Side-chain replacements in a nanobody against a Kineosporia DUF4262 protein

The starting design is a 125-residue nanobody that lays its long CDR3 loop alongside a strand of its target, a DUF4262 domain-containing protein from Kineosporia. All structures and outcomes here are computed predictions, and none has been measured.

Target sequence: MCLRCAGWSDAELLAKSRHDIEVHGWGFVHVEGGESAAFTYTVGLTRFHGHPELLVSGLEAEPAAGLLDDLAEDVQGGLRLAEGDRLGEECCPAHQLQLVEVEDPRRLAQAQQIYASSAGLVPALQVVYTDDRGRWPWEPAWAAGHWCQPVFGRPQRP

Starting nanobody: EVQLVESGGGVVQPGGSLRLSCAASGFTISQAFMYWYRQAAGIERELIASIFIDGRTSYVDSVKGRFTISRDNSENTMYLQMNSLRAEDTGLYYCAKEVLDVDDSGLFITISDYWGQGTLVTVSS

A model of the two together, with the target as the first chain:
């Protein structure tokens, strides 16, 4: 059921979300695409696990949330990710991930609204993924003519 | 019906100033997260300034100290004061409002944007 369709105000929606995130430990925000690619990010990892939020772009809401939830569970279990980290099997160039610091964390507007403080903005890492051939979105041969995966920071390049 | 109408764009020399307005109807501006985008030709829209529901503001580095976002709740209008304009500030400027919903669990927020038609700012000598 769409809570806005049931008459909930923005303030009521934010209050519910803040409460439920505080109980669970993290939630997700999916920013729908339009002229730009969609992106999804976590809210709460900074506050409850001392870890930057995680963001992925260019995926539909459900697969994006699944990827980030798996990583958030690993963070809860002690995983610490940083700019430049790579995840995936060395033998399998597809399904590789690289962490890129988000240059402008204001993109994570709800994370900032809920958890930013006078001490600074809530930080974030983008989870950048390869195509089926193990290519990164900044490579010329990236799945040309397909979904764009914008990268909101500057990846390390060899 | 939600409507956002931008105005105040125009041609200005480098170093000049403009004030953009975003007149809102169909909702209360003080109860919404609102922001300004800009778009230069051939480039994706850039989020440049935000005003949160609680009144905090945030800016992209390239406009910090030069641009100021504000709102006047009695007029239901948001503003962007742009000072010390540069050629790189040329573009189409949109005001926008966040549209959010939350699922029954409270853990999944969906965001879309409602925005106006834009107002053109040209900085040239």
């Amino acid at each position: 059921m769409c809570l806005r369709c049931a008459g909930w105000s923005d303030a009521e929606l934010l209050a519910k979300s803040r409460h439920d995130i505080e109980v669970h430990g993290w939630g997700f925000v999916h920013v729908e695409g339009g002229e730009s690619a969609a992106f999804t990010y976590t809210v709460g990892l900074t506050r409850f696990h001392g870890h930057p939020e995680l963001l992925v772009s260019g995926l539909e809401a459900e697969p994006a949330a699944g990827l980030l939830d798996d990583l958030a569970e690993d963070v809860q279990g002690g995983l610490r990710l940083a700019e430049g980290d790579r995840l995936g099997e060395e033998c399998c160039p597809a399904h590789q991930l690289q962490l890129v610091e988000v240059e402008d964390p204001r993109r994570l507007a709800q994370a900032q609204q809920i958890y930013a403080s006078s001490a600074g903005l809530v930080p974030a890492l983008q989870v950048v993924y390869t195509d089926d051939r193990g290519r990164w979105p900044w490579e010329p041969a990236w799945a040309a003519g397909h979904w764009c995966q914008p990268v909101f920071g500057r990846p390390q390049r060899p | 019906e939600v409507q956002l109408v931008e105005s105040g764009g125009g041609v200005v020399q480098p170093g000049g100033s403009l004030r953009l307005s975003c007149a809102a109807s169909g909702f209360t501006i003080s109860q919404a997260f609102m922001y300004w985008y800009r778009q230069a030709a051939g480039i994706e829209r850039e989020l440049i300034a935000s005003i949160f529901i609680d009144g905090r503001t945030s800016y992209v580095d390239s406009v910090k100290g030069r641009f100021t976002i504000s709102r006047d709740n009695s007029e239901n209008t948001m503003y962007l004061q742009m000072n010390s304009l540069r050629a790189e500030d040329t573009g189409l400027y949109y005001c926008a409002k966040e549209v959010l919903d939350v699922d029954d669990s409270g853990l999944f927020i969906t965001i879309s944007d409602y925005w106006g038609q834009g107002t053109l700012v040209t900085v040239s000598s």

Numbering is sequential along each chain, with no antibody scheme. Binder L107, I109 and I111 pair backbone to backbone with target F28, H30 and E32, while the earlier part of CDR3 rests on the target's N-terminal region. CDR1 and CDR2 meet a helical stretch from target R106 to Q113. Each mutant is built on the incumbent, the best design so far, and compared with it. Replacements are always in the binder.

The first mutant combines F33Y, I53T and D101T. F33 rests on target A109, I53 grazes target L14 and Q113, and D101 touches target C2 and hydrogen-bonds to the backbone of L3 and R4. Do these replacements compromise predicted binding? No, the mutant about matches the starting design, which stays. Y33 and T101 have no lasting contacts and T53 only brushes target Q113, but binder L100 and F108 gain packing on target L13 and A65, which may offset the losses.

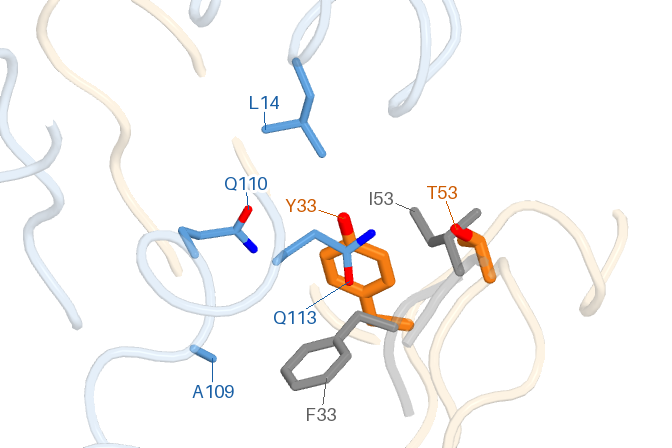
F33Y and I53T beside target L14, A109, Q110 and Q113, with old side chains gray, new ones orange and target residues blue. Each close-up shows one of several predicted models, with close polar atoms joined by dashes; only those that persist from model to model count as bonds in the text.

Besides pairing with the strand, binder I111 sits against target V29, V31 and Q110. Is it true that I111F would leave binding unaffected? No, predicted binding drops steeply. The mutant cannot be placed on the target with confidence, so its contacts are unknown. A rigid aromatic ring is probably too bulky for this space.

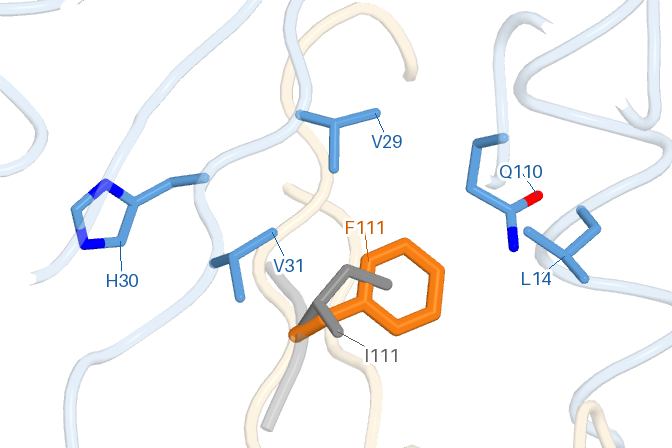
I111F among target L14, V29, H30, V31 and Q110.

Binder A32, in CDR1, scarcely reaches target D10. What is the verdict on A32Y: tighter, looser or the same? About the same, as modelled. The tyrosine lies against target D10 and hydrogen-bonds to it, but that bond may only substitute for one with water. The incumbent stays.

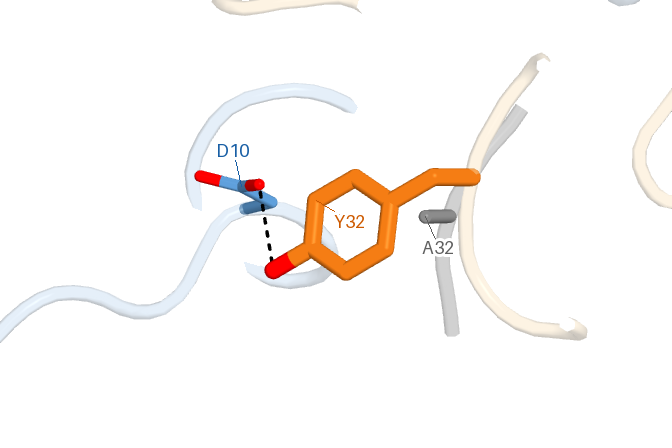
A32Y next to target D10.

Binder F52, in CDR2, leans on target Q112. Does F52Y rate as positive, negative or null for affinity? Strongly positive, by prediction, and this mutant becomes the incumbent. Y52 covers both target Q112 and Q113, and binder V99 now meets target R4. A ring with a polar tip plausibly suits the two glutamines, although no new hydrogen bond appears to explain so large a gain.

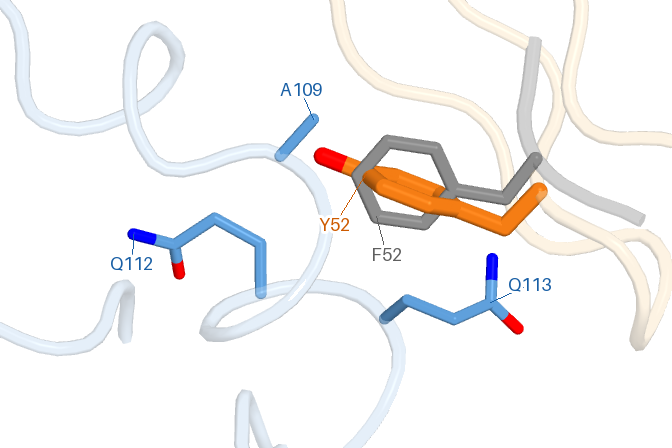
F52Y with target A109, Q112 and Q113.

Next come D103L, T110Y and I111L. D103 skims target L3 and K16, T110 rests on target E32, and I111 fits against target V29, V31 and Q110. Does the set compromise binding relative to the incumbent? Yes, it is predicted to. L103 remains peripheral, Y110 shifts to target H30, and L111 keeps the isoleucine's partners, while binder V99 leaves target R4. Isoleucine and threonine branch next to the backbone and favor strands, so losing them could matter, but no single replacement can be blamed.

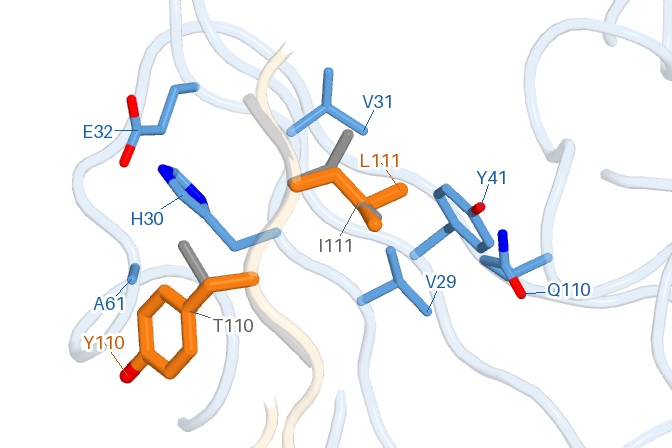
I111L and T110Y near target V29, H30, V31, E32 and Q110.

Another mutant carries F33R, Y59N and G106A. F33 contacts target A109, Y59 lies at the fringe of target R106, and the G106 backbone bonds to target S17. Would binding be unaffected? No, it is expected to fall sharply. A106 keeps its bond and adds packing on target K16 and D20, and the N59 backbone bonds to target R106. However, R33 hardly engages, binder L47 loses its hold on target R106, and binder Y52 leaves target Q112. Losses along the helical stretch seem to outweigh the additions.

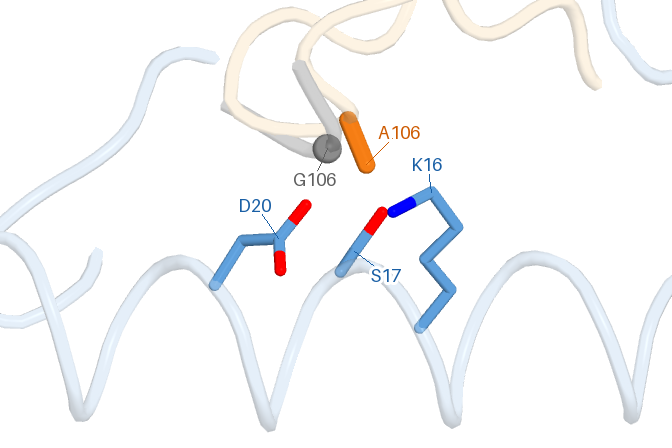
G106A beside target K16, S17 and D20.

Consider Y52L, E98N and V102T. Y52 spans target Q112 and Q113, E98 hydrogen-bonds to target Q110, and V102 touches target L13. Is binding tighter, looser or the same? Much looser in the prediction. N98 and T102 keep those contacts, and T102 adds a bond to target S17. L52, though, moves to target A109, while binder L47 and I53 lose contacts with target R106 and Q113. Removing the ring is a plausible cause, though it is not isolated here.

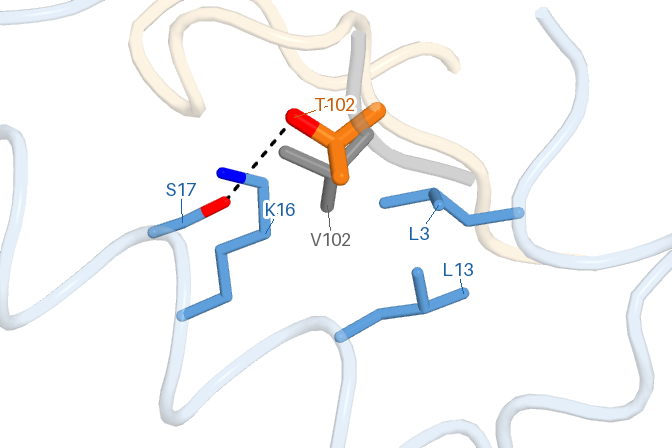
V102T among target L3, L13, K16 and S17.

L100Y, L107W and F108G all fall in CDR3. L100 contacts target R4 and Q110. L107 nestles against target D20, I21 and H24 while pairing with F28, and F108 covers target F28, H30 and A61. Is the combination positive, negative or null for affinity? Heavily negative, as computed. Y100 keeps its partners and adds target D10, but W107 abandons the leucine's site for the patch vacated by F108, and G108 hardly touches the target. Backbone bonds to target K16, S17 and F28 disappear, suggesting that the loop has slipped.

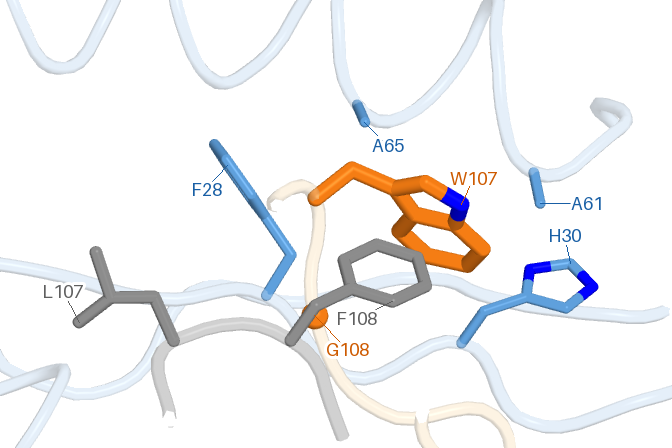
L107W and F108G with target F28, H30, A61 and A65, the old binder overlaid on the new pose.

Now take E98A, G106Y and I109L. E98 bonds to target Q110 and G106 to target S17, while I109 touches target S17 and V29 and pairs with the strand. Do these changes compromise binding? Yes, severely, according to the model. L109 stays paired but trades target S17 for Q110. Y106 lies on target D20 and H24, the bonds from binder positions 98 and 106 vanish, and binder D104 releases target K16. The new packing apparently cannot make up for these polar anchors.

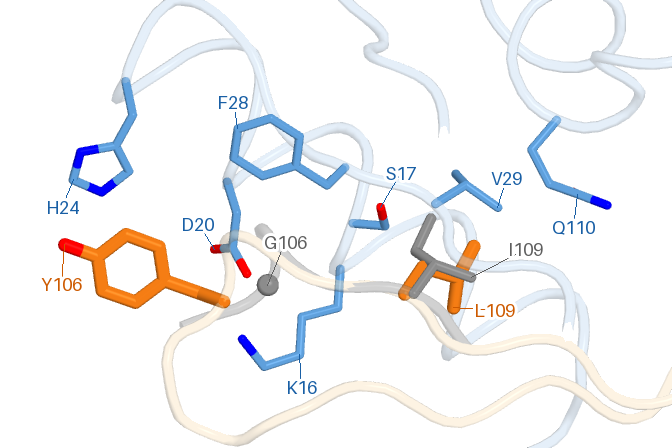
I109L and G106Y near target S17, D20, H24, V29 and Q110.

A further mutant joins I53T, D101N and I111L. In the incumbent, I53 touches and bonds to target Q113, D101 bonds to the backbone of target R4, and I111 meets target V29, V31 and Q110. Is it true that binding would be unchanged? No, a large drop is predicted. T53 still bonds to target Q113 and L111 keeps its partners, but N101 has no stable contact. Binder L47 leaves target R106, which now has the like charge of binder K64 nearby. Both mutants containing I111L have fared worse, which casts suspicion on it without proving it responsible.

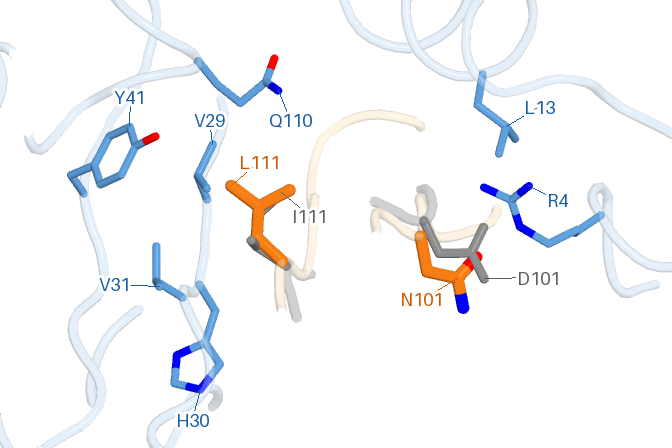
I111L and D101N with target R4, V29, H30, V31 and Q110.

Binder D104 hydrogen-bonds through its backbone to target K16. What is the verdict on D104L: tighter, looser or the same? Essentially the same by prediction, so it is not adopted. L104 makes the same bond. Because the main chain supplies this contact, the side chain probably matters little.

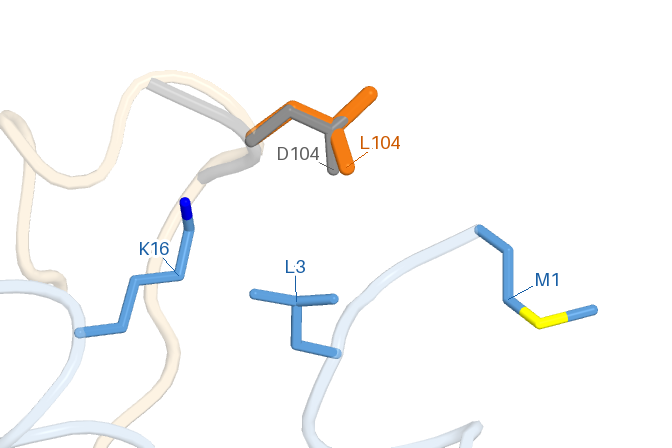
D104L beside target M1, L3 and K16.

A32Y returns alongside F33I and T110I. A32 grazes target D10, F33 rests on target A109, and T110 on target E32. Does this rate as positive, negative or null for affinity? Positive in the model, and all three are carried forward. Y32 packs against and bonds to target D10, I33 reaches target A109 and Q113, and I110 spans target H30 and E32. Binder Y35 also meets target A109, and a salt bridge forms between binder D101 and target R4 as another, between binder K97 and target D10, is lost. Since A32Y alone made little difference earlier, the isoleucines' broader packing may be what helps, perhaps together with the tyrosine.

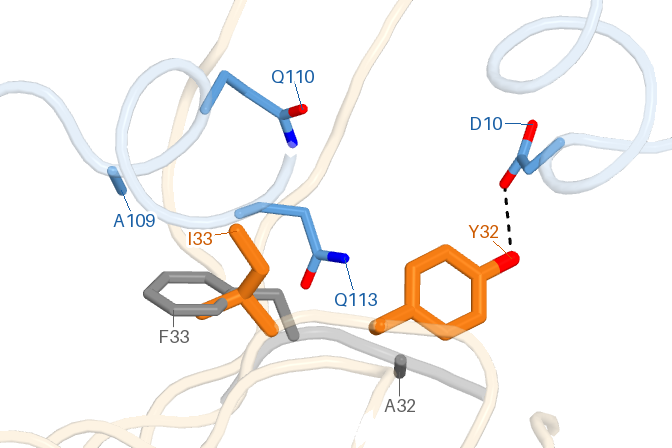
F33I and A32Y with target D10, A109, Q110 and Q113.

The next set is S58T, F108L and D113L. S58 touches target R106, F108 spreads over target F28, H30, A61 and A65, and D113 has no regular partner on the target. Does this compromise binding relative to the incumbent? No, it is a predicted improvement and becomes the new incumbent. T58 stays on target R106, L108 keeps only target F28, L113 remains unengaged, and binder S112 gains contact with target E32. These contacts do not readily explain the gain, but they suggest that binder position 108 needs no aromatic ring.

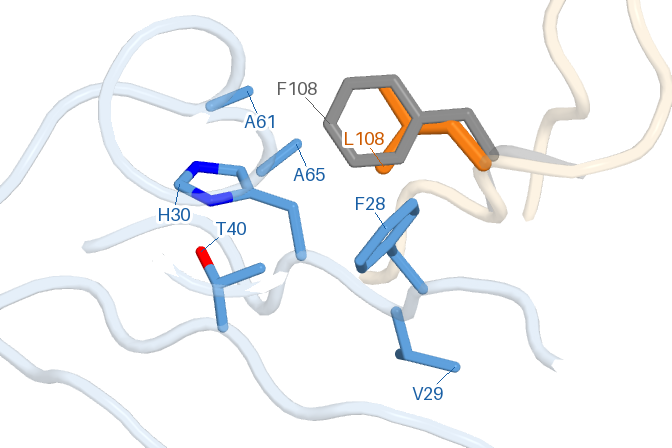
F108L near target F28, H30, A61 and A65.

Binder Y52 still lies across target Q112 and Q113. Would Y52L on its own leave binding unaffected? No, modelled binding drops. Leucine touches both glutamines, but amid shifts elsewhere binder L47 loses its backbone bond to target R106. As both leucine and phenylalanine trail tyrosine, the site seems to prefer a flat ring and a hydroxyl together.

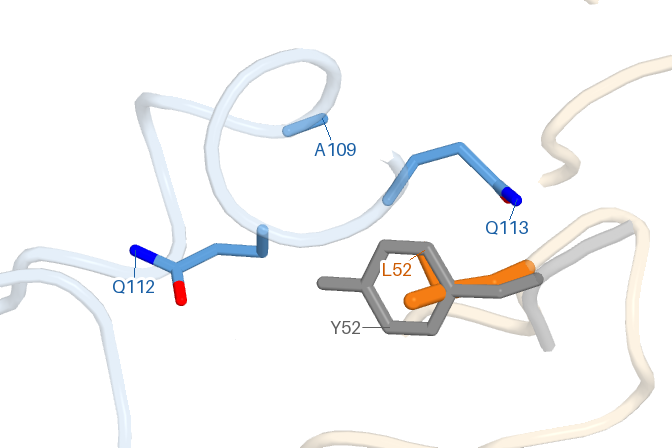
Y52L with target A109, Q112 and Q113.

Y32R, Y59W and S105Y arrive together. Y32 bonds to and rests on target D10, Y59 brushes target R106, and S105 skirts target K16 and D20. Is binding tighter, looser or the same? Far looser, as computed. Despite its opposite charge, R32 does not settle on target D10. W59 stays marginal, the Y105 backbone bonds to target K16, and binder L107 loses target I21 and G27. The lost tyrosine contact and a disturbed CDR3 may both contribute.

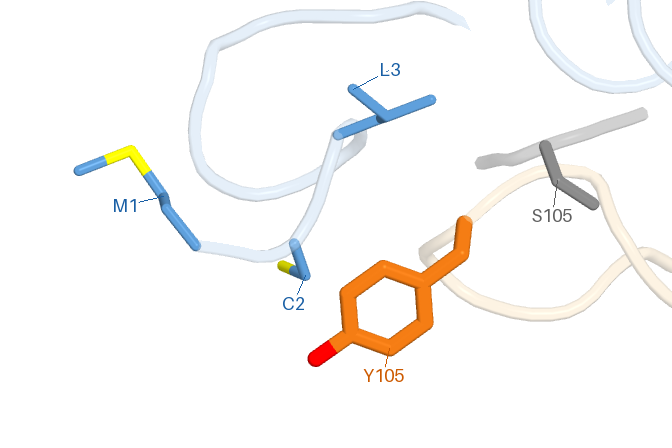
S105Y with target M1, C2 and L3, the old binder overlaid on the new pose.

Consider Y32A, Y52T and I110D. Y32 engages target D10, Y52 target Q112 and Q113, and I110 target E32. Is the mutant positive, negative or null for affinity? Strongly negative, by prediction. A32 loses touch, T52 scarcely reaches target Q113, and D110 puts a negative charge beside target E32. Binder I33 and L47 also let go of target A109 and R106. Reduced packing and charge repulsion probably act together.

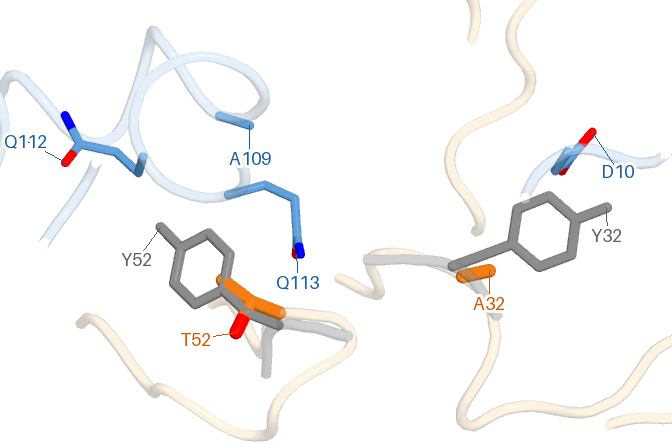
Y52T and Y32A with target D10, A109, Q112 and Q113.

Binder I53 lies against target Q113 and bonds to it through the backbone. Does I53T alone compromise binding? No, it is predicted to roughly match the incumbent, which is retained. Threonine keeps both contacts and adds a side-chain hydrogen bond to target Q113, perhaps worth no more than the bonds to water it displaces.

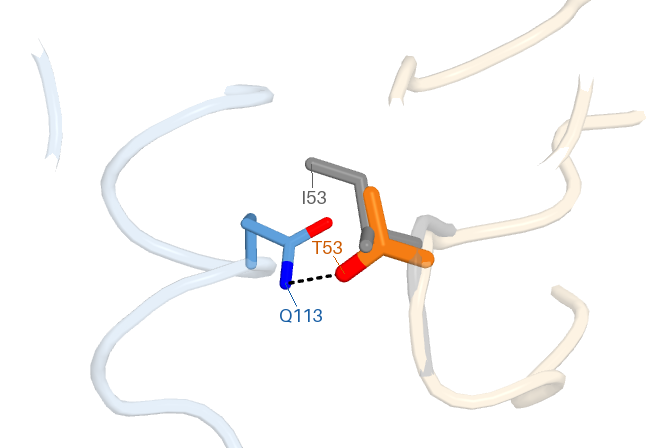
I53T next to target Q113.

The best design overall carries A32Y, F33I, F52Y, S58T, F108L, T110I and D113L. It is predicted to bind far better than the starting design, and its interface is modelled with confidence.

Final nanobody: EVQLVESGGGVVQPGGSLRLSCAASGFTISQYIMYWYRQAAGIERELIASIYIDGRTTYVDSVKGRFTISRDNSENTMYLQMNSLRAEDTGLYYCAKEVLDVDDSGLLIIISLYWGQGTLVTVSS

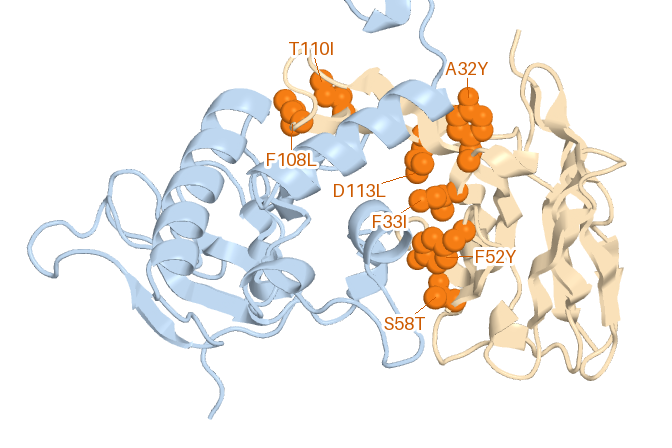
The whole final complex, with the target pale blue, the binder pale orange and side chains that differ from the start as orange spheres.

For this target, the predictions favor a CDR3 that pairs with the strand at target F28, H30 and E32 and carries aliphatic side chains: leucine at binder 107 and isoleucine at 109 and 111, with leucine at 108 and isoleucine at 110 each supported as part of a group. The best design also keeps binder G106, E98 and D101 as polar anchors to target S17, Q110 and R4, though none was tested alone. At the target's helical stretch, the clearest preference is tyrosine at binder 52, against target Q112 and Q113. Binder I33, L47 and T58 pack along the same stretch, and Y32 meets target D10. Binder 53 tolerates threonine and 104 tolerates leucine.

The predictions argue against phenylalanine at binder 111 and against removing the ring at 52. Less directly, they discourage bulky residues at binder 105 to 107, glycine at 108, leucine at 111, arginine at 32 or 33, and an acid facing target E32. An extra hydrogen bond alone does not reliably improve predicted binding.